Biochemist: What surface of the target does the binder cover?

Structural biologist: One face of a NUDIX domain-containing protein from Actinomycetes, where a helix and neighbouring strands present small hydrophobic side chains bordered by glutamates and arginines. Every structure and binding effect here comes from computation, not experiment.

Biochemist: The target sequence is: MTEAGRKPRIAVAVVVRDGRVLMVRRRVAEGAGGELSWQFPAGEVEPGETAREAAVREVAEETGLVVRAVEPLGERTHPVTRRSLEYWACEVVAGTAKVRDAEELDALAWCARHEVGERVPHGLYGPVRRHLEGTLTDLRQGRPAPVGDDRRRAGPVSGEDGAGPGLGRSR

The starting design, a 63-residue minibinder, is: QKEEKKDIEDFTDEEIESVLRKYDVLPIFLKPGETTESMIKRIKKSKSFRRFFIFLFEAFKKQ

Co-folded model of the target and the binder:
């Protein structure tokens, strides 16, 4: 029983600047769960490449931003897809983030703490969540523009308030 | 043939090093105990790095 057909690892870049984290929204087919398309920049690790290097490359290819991957935040295996994910904390070196891969991405945003919660309602991988809790600005007192008609509230995925550390296991 | 620089081979090692230093990304590629010269020879063989480097060069040549 081999896993010889296992797909490449996925490198995930957690890019924080000025108390906000970079997120991208991937294009999805009509009728898909579009709200679930907000993600950190990410992509497959290629032959001869480390996940650290892939994280930097994917941010550049997707957004045009040059970053430096400075700290691993951990690895997990997605329980449904079985894809291996490796997360890296990144610092901005140069450039301005904008949608560069317009065929794959339709939006990007620098998100404050509460905005991440709105976009990832089921919760984050624990080490990433702890990293963001220590680095993101809480803008509750600020006046963020209401998202207007693009409310990206999680909708009614509620019902699991203790979902912090459970990565796909019930409990 | 001086059309577009589309491959790492269109750059000297010195040019490659200069771009990496300009944008302060050398540390992510340098292995422990490795010289910059050794690192450049190694990463020039990587398809991923070649793609990243061309992007880096083109994205910032106006700035």
């Amino acid at each position: 029983m081999t896993e010889a057909g296992r797909k490449p690892r996925i490198a995930v870049a957690v890019v924080v600047r000025d108390g906000r984290v970079l997120m991208v929204r991937r294009r999805v087919a009509e009728g898909a769960g579009g709200e679930l398309s907000w993600q950190f920049p990410a992509g497959e690790v290629e032959p001869g490449e480390t996940a650290r290097e892939a994280a930097v490359r994917e941010v550049a290819e997707e957004t045009g931003l040059v970053v430096r991957a400075v700290e691993p935040l951990g690895e997990r295996t997605h329980p449904v897809t079985r894809r291996s994910l490796e997360y890296w904390a990144c610092e901005v070196v140069a450039g301005t983030a904008k949608v560069r891969d317009a065929e794959e991405l339709d939006a990007l945003a620098w998100c404050a703490r509460h905005e991440v919660g709105e976009r990832v309602p089921h919760g984050l991988y624990g080490p990433v969540r702890r990293h963001l809790e220590g680095t993101l600005t809480d803008l509750r007192q600020g006046r963020p523009a209401p998202v207007g008609d693009d409310r990206r509230r999680a909708g009614p995925v509620s019902g699991e308030d203790g979902a912090g550390p459970g990565l796909g296991r019930s409990r | 043939q001086k059309e577009e620089k589309k491959d790492i081979e269109d750059f000297t090692d010195e040019e490659i090093e200069s771009v990496l230093r300009k944008y302060d990304v050398l540390p992510i590629f340098l292995k422990p105990g490795e010289t910059t010269e050794s690192m450049i020879k190694r990463i020039k063989k990587s398809k991923s790095f070649r793609r990243f480097f061309i992007f880096l060069f083109e994205a910032f040549k106006k700035q």

In the first trial, does the binder mutation p.Val25Leu lower binding?

Structural biologist: No, predicted binding rises sharply. In the binder's second helix, Val25 only grazes target Val66 and Val67, whereas Leu25 rests against target Arg68. Binder Ile28 also gains contact with target Glu53 and Ala69. Leucine's extra reach probably seats this helix better. This becomes the best design so far.

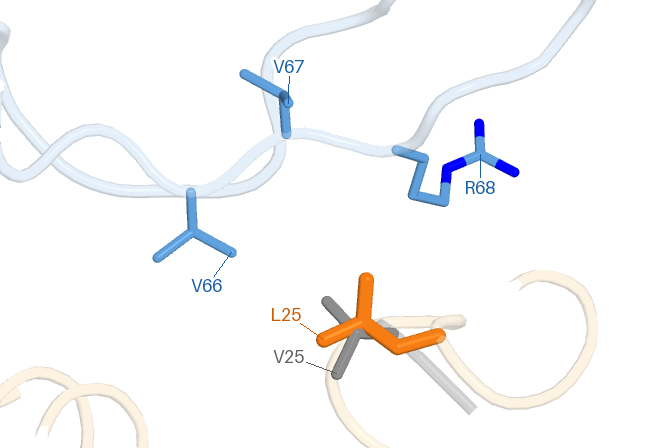
Binder p.Val25Leu beside target Val66, Val67 and Arg68, with the old side chain gray, the new one orange and target residues blue. Here and below, any dashes link polar atoms that lie close in one sampled model; the text follows the consensus of the predictions, so the two can differ.

Biochemist: Does adding p.Asp24Pro tighten or loosen binding?

Structural biologist: It loosens it greatly, by the look of the model. The binder's loop residue Asp24 lies against target Arg68 and forms a salt bridge with it. Uncharged proline hardly reaches that arginine, and binder Ile28 loses target Ala69, so the rigid ring may also distort the loop. Asp24 stays.

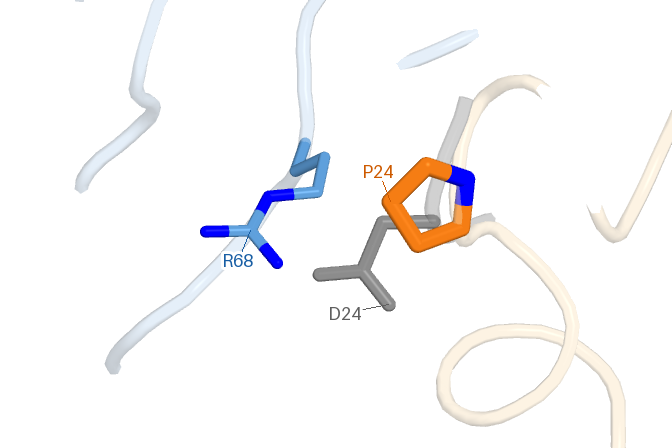
Binder p.Asp24Pro with target Arg68.

Biochemist: How does p.Arg51Lys compare with the best design so far?

Structural biologist: It falls far short in predicted affinity. Arg51, in the binder's fourth helix, bridges target Glu46 and Glu61, despite the like charge of target Arg57 nearby. Lysine keeps the charge but yields no reliable binding pose. Spanning both glutamates may require arginine's broad guanidinium group, so Arg51 stays.

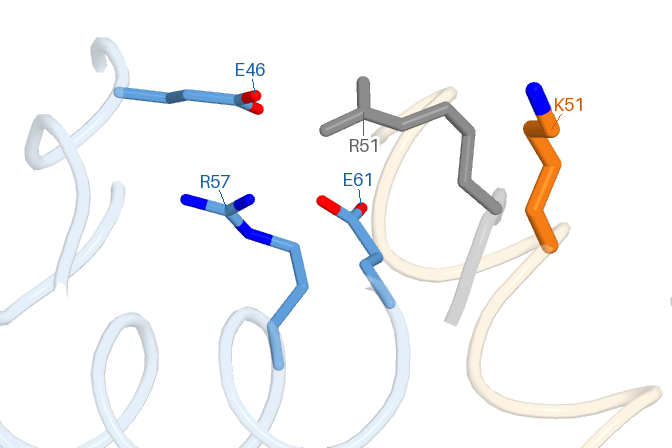
Binder p.Arg51Lys with target Glu46, Arg57 and Glu61.

Biochemist: What is p.Leu25Ile likely to do?

Structural biologist: It is expected to diminish binding a great deal. Unlike leucine, Ile25 makes no lasting target contact. Binder Asp24 lets go of target Arg68 and binder Ile28 of target Ala69, although binder Tyr23 gains a backbone hydrogen bond to Arg68. Isoleucine, like valine, branches next to the backbone, which may fit poorly here. Leu25 stays.

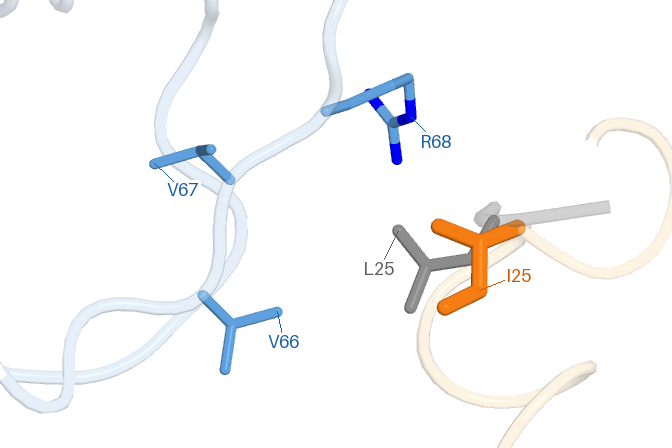
Binder p.Leu25Ile with target Val66, Val67 and Arg68.

Biochemist: Is p.Pro27Val a stronger binder, a weaker one, or no change?

Structural biologist: Much weaker, in the prediction. Pro27, in the binder's second helix, makes a backbone hydrogen bond to target Arg52, which valine merely brushes. Proline's ring may hold the backbone in position for that bond. Pro27 stays.

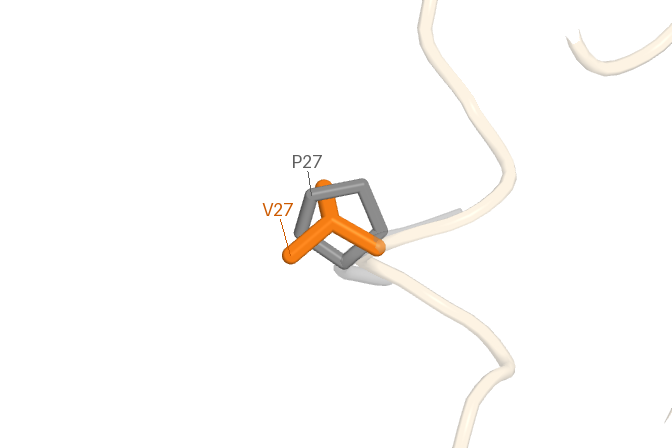
Binder p.Pro27Val, with no target residue close enough to be drawn.

Biochemist: Would you rate p.Arg42Pro positive, negative or null for affinity?

Structural biologist: Negative, as predicted by the model. Arg42, in the binder's third helix, only skims target Glu53. Proline loses that touch, while binder Arg51 gains packing against target Glu61. Removing a positive charge near an acidic residue could matter, as could putting proline in a helix. Arg42 stays.

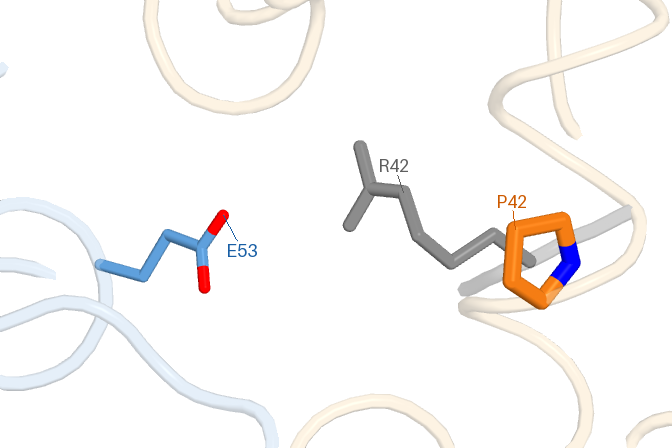
Binder p.Arg42Pro with target Glu53.

Biochemist: Does binding go down with p.Ser48Arg?

Structural biologist: Yes, it is predicted to drop steeply. Ser48, in the binder's fourth helix, nestles against target Glu46 and Arg57 and hydrogen-bonds to Glu49. With arginine, the binder cannot be placed with confidence. The glutamates might welcome the charge, but the space is probably too tight, and Arg57 could repel it. Ser48 stays.

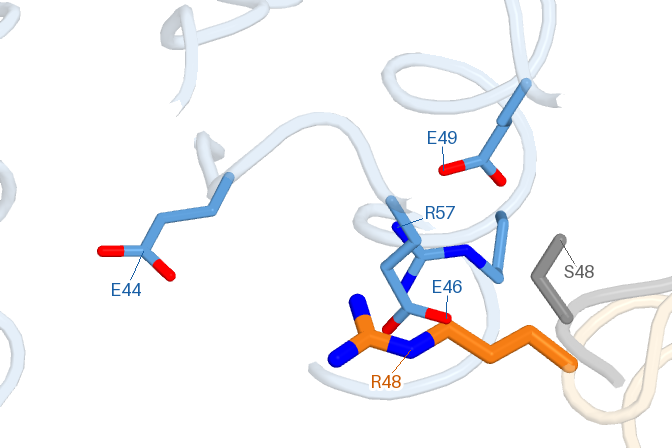
Binder p.Ser48Arg, laid onto the earlier design's pose, with target Glu44, Glu46, Glu49 and Arg57.

Biochemist: With p.Phe55Ser, is binding tighter or looser?

Structural biologist: Far looser, as modelled. Phe55, in the binder's fourth helix, covers target Ala60, Gly64 and Arg100. Serine makes only glancing contact with target Glu61 and Arg100. Alanine and glycine leave room for a large nonpolar partner, and serine presumably leaves that room empty. Phe55 stays.

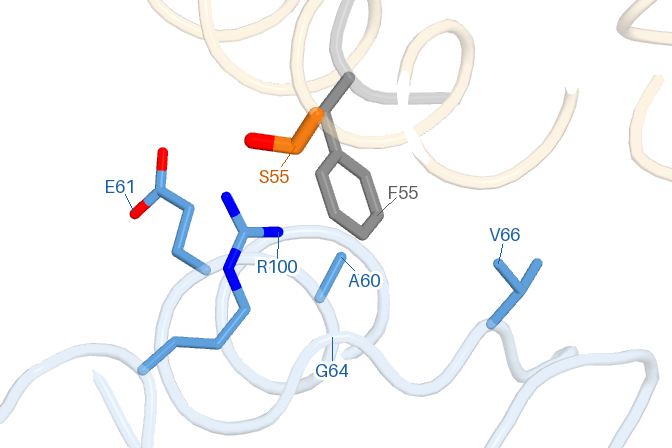
Binder p.Phe55Ser with target Ala60, Glu61, Gly64, Val66 and Arg100.

Biochemist: How does p.Arg51Tyr measure up to the best design so far?

Structural biologist: Its computed binding falls well below it, and no dependable pose emerges. Neutral tyrosine cannot replace the salt bridges to target Glu46 and Glu61. Together with lysine, this suggests that both arginine's charge and its shape count. Arg51 stays.

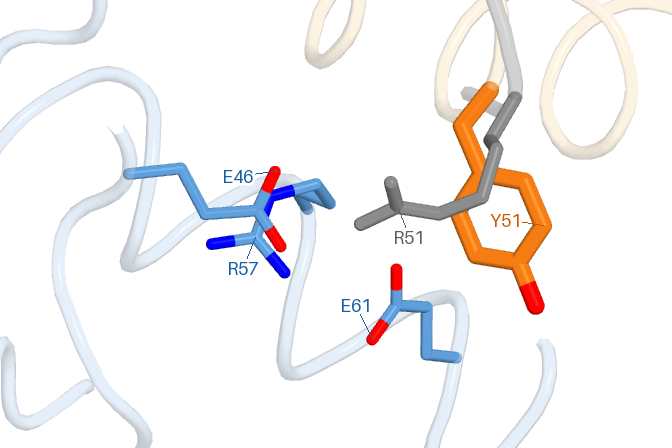
Binder p.Arg51Tyr with target Glu46, Arg57 and Glu61.

Biochemist: What should p.Ala59Val do to binding?

Structural biologist: It is expected to enhance it greatly. Ala59, in the binder's fourth helix, has no consistent target contact. Valine reaches target Val66, which binder Leu56 also touches, and probably fills out that hydrophobic patch. The design carrying Leu25 and Val59 is now the best design so far.

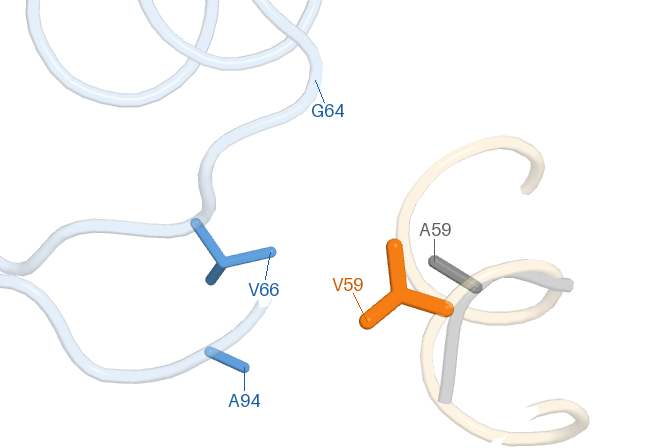
Binder p.Ala59Val with target Gly64, Val66 and Ala94.

Biochemist: On that background, is p.Ile28Thr stronger, weaker or unchanged?

Structural biologist: Essentially unchanged, in the prediction. Ile28, in the binder's second helix, touches target Arg52, Glu53, Val56, Arg68 and Ala69. The smaller threonine keeps Arg52, Glu53 and Val56, so its other contacts appear dispensable. With nothing gained, Ile28 stays.

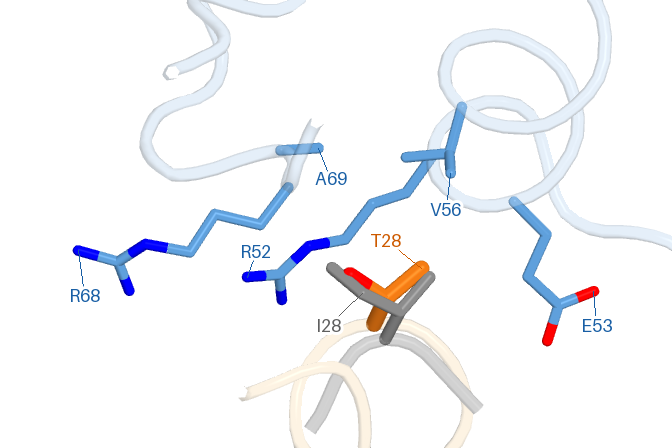
Binder p.Ile28Thr with target Arg52, Glu53, Val56, Arg68 and Ala69.

Biochemist: How do you rate p.Tyr23Ser for affinity?

Structural biologist: Strongly negative, in the prediction. Tyr23, in the binder's first helix, lies across target Val93 and Ala94, while serine scarcely meets Val93. Binder Ile28 also loses target Val56. Binder Ser48 picks up target Arg57 and binder Phe60 picks up Ala94, but these apparently cannot make up for the missing ring. Tyr23 stays.

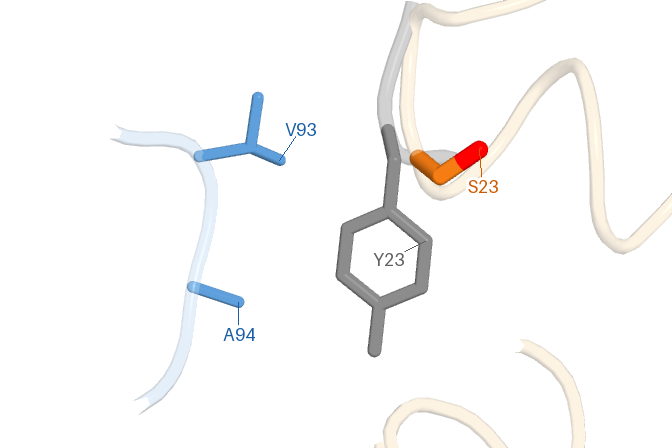
Binder p.Tyr23Ser with target Val93 and Ala94.

Biochemist: Does p.Arg42Tyr reduce binding?

Structural biologist: Yes, predicted binding falls a long way, and the pose becomes uncertain. Arginine's faint contact with target Glu53 does not explain so large an effect. Tyrosine suits helices better than proline does, so helix disruption alone seems unlikely to be the problem at this position. Arg42 stays.

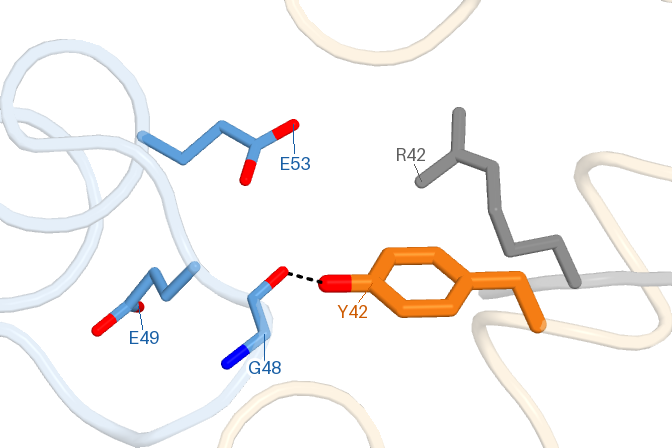
Binder p.Arg42Tyr with target Gly48, Glu49 and Glu53.

Biochemist: Does p.Tyr23Leu tighten or loosen the interaction?

Structural biologist: It loosens it considerably, according to the model. Leucine holds target Val93 but misses Ala94. Binder Phe55 loses target Val66, while binder Ser48 gains target Arg57. Given the serine result too, the site seems to need tyrosine's broad ring, beyond simple hydrophobicity. Tyr23 stays.

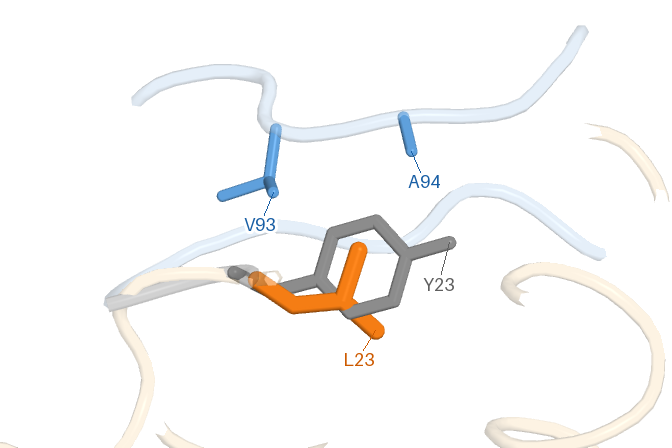
Binder p.Tyr23Leu with target Val93 and Ala94.

Biochemist: Where does p.Gln1Ser stand against the best design so far?

Structural biologist: It matches it closely in predicted affinity. Neither residue at the binder's N-terminus holds on to the target. The salt bridge from binder Asp24 to target Arg68 disappears, which hints that this bridge alone is not decisive. Gln1 stays.

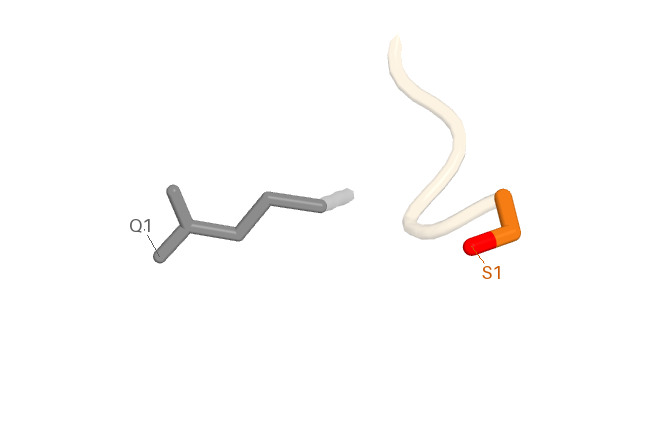
Binder p.Gln1Ser, with the old binder laid onto the new pose and no target residue close enough to be drawn.

Biochemist: What is the likely effect of p.Arg42His?

Structural biologist: It is predicted to weaken binding greatly, with no trustworthy pose. Histidine is shorter and mostly neutral. Like proline and tyrosine, it may forfeit a longer-range attraction to target Glu53 and its acidic neighbours, though the contacts cannot establish that. Arg42 stays.

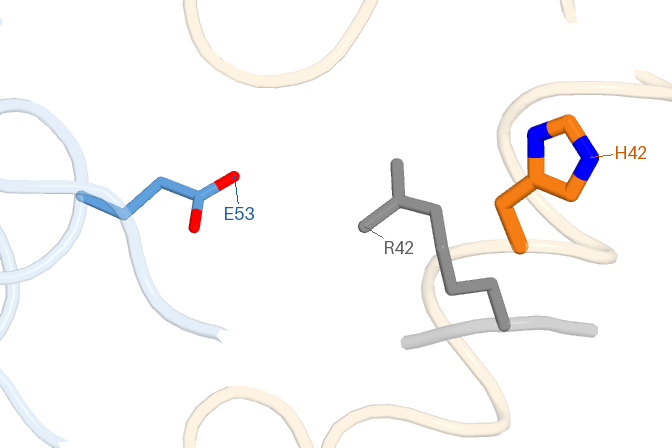
Binder p.Arg42His with target Glu53.

Biochemist: Would you class p.Phe55Met as stronger, weaker or no change?

Structural biologist: No real change is predicted. Phe55 here touches target Ala60, Gly64, Val66 and Arg100. Methionine keeps Ala60 and Arg100, trading the others for Glu61. Set beside serine, this suggests that nonpolar bulk matters more than aromaticity. Phe55 stays.

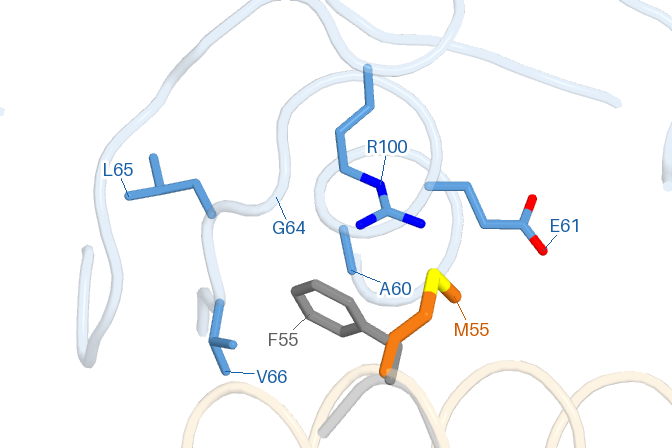
Binder p.Phe55Met with target Ala60, Glu61, Gly64, Leu65, Val66 and Arg100.

Biochemist: Which design is best overall?

Structural biologist: The one with p.Val25Leu+p.Ala59Val. It has a confidently modelled interface and is predicted to bind far better than the start.

Its sequence is: QKEEKKDIEDFTDEEIESVLRKYDLLPIFLKPGETTESMIKRIKKSKSFRRFFIFLFEVFKKQ

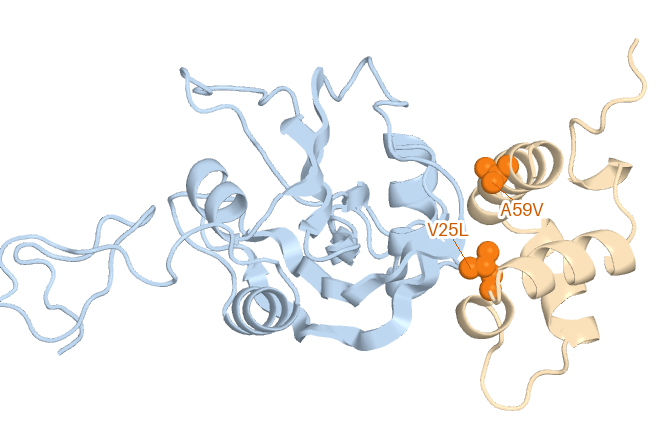
The whole final complex, target pale blue and binder pale orange, with the side chains that differ from the start as orange spheres.

Biochemist: So what does this target want from a binder?

Structural biologist: The predictions favor nonpolar cover over target Val56, Ala60 and Val66. Binder Phe52 and Leu56 contribute, though neither is varied here, alongside valine at 59 and a large hydrophobic residue at 55, either phenylalanine or methionine. They also favor binder Tyr23 over target Val93 and Ala94, and binder Asp24 and Leu25 against target Arg68.

On the polar side, they favor binder Arg51 between target Glu46 and Glu61, a small Ser48 by target Glu49, Pro27 by target Arg52, and Arg42 near target Glu53. Binder position 28 tolerates threonine, and position 1 serine.

They argue against shrinking binder residues 23 or 55 to serine, leucine at 23, proline at 24, valine or isoleucine at 25, valine at 27, arginine at 48, and giving up the arginine at 42 or 51, even for lysine at 51.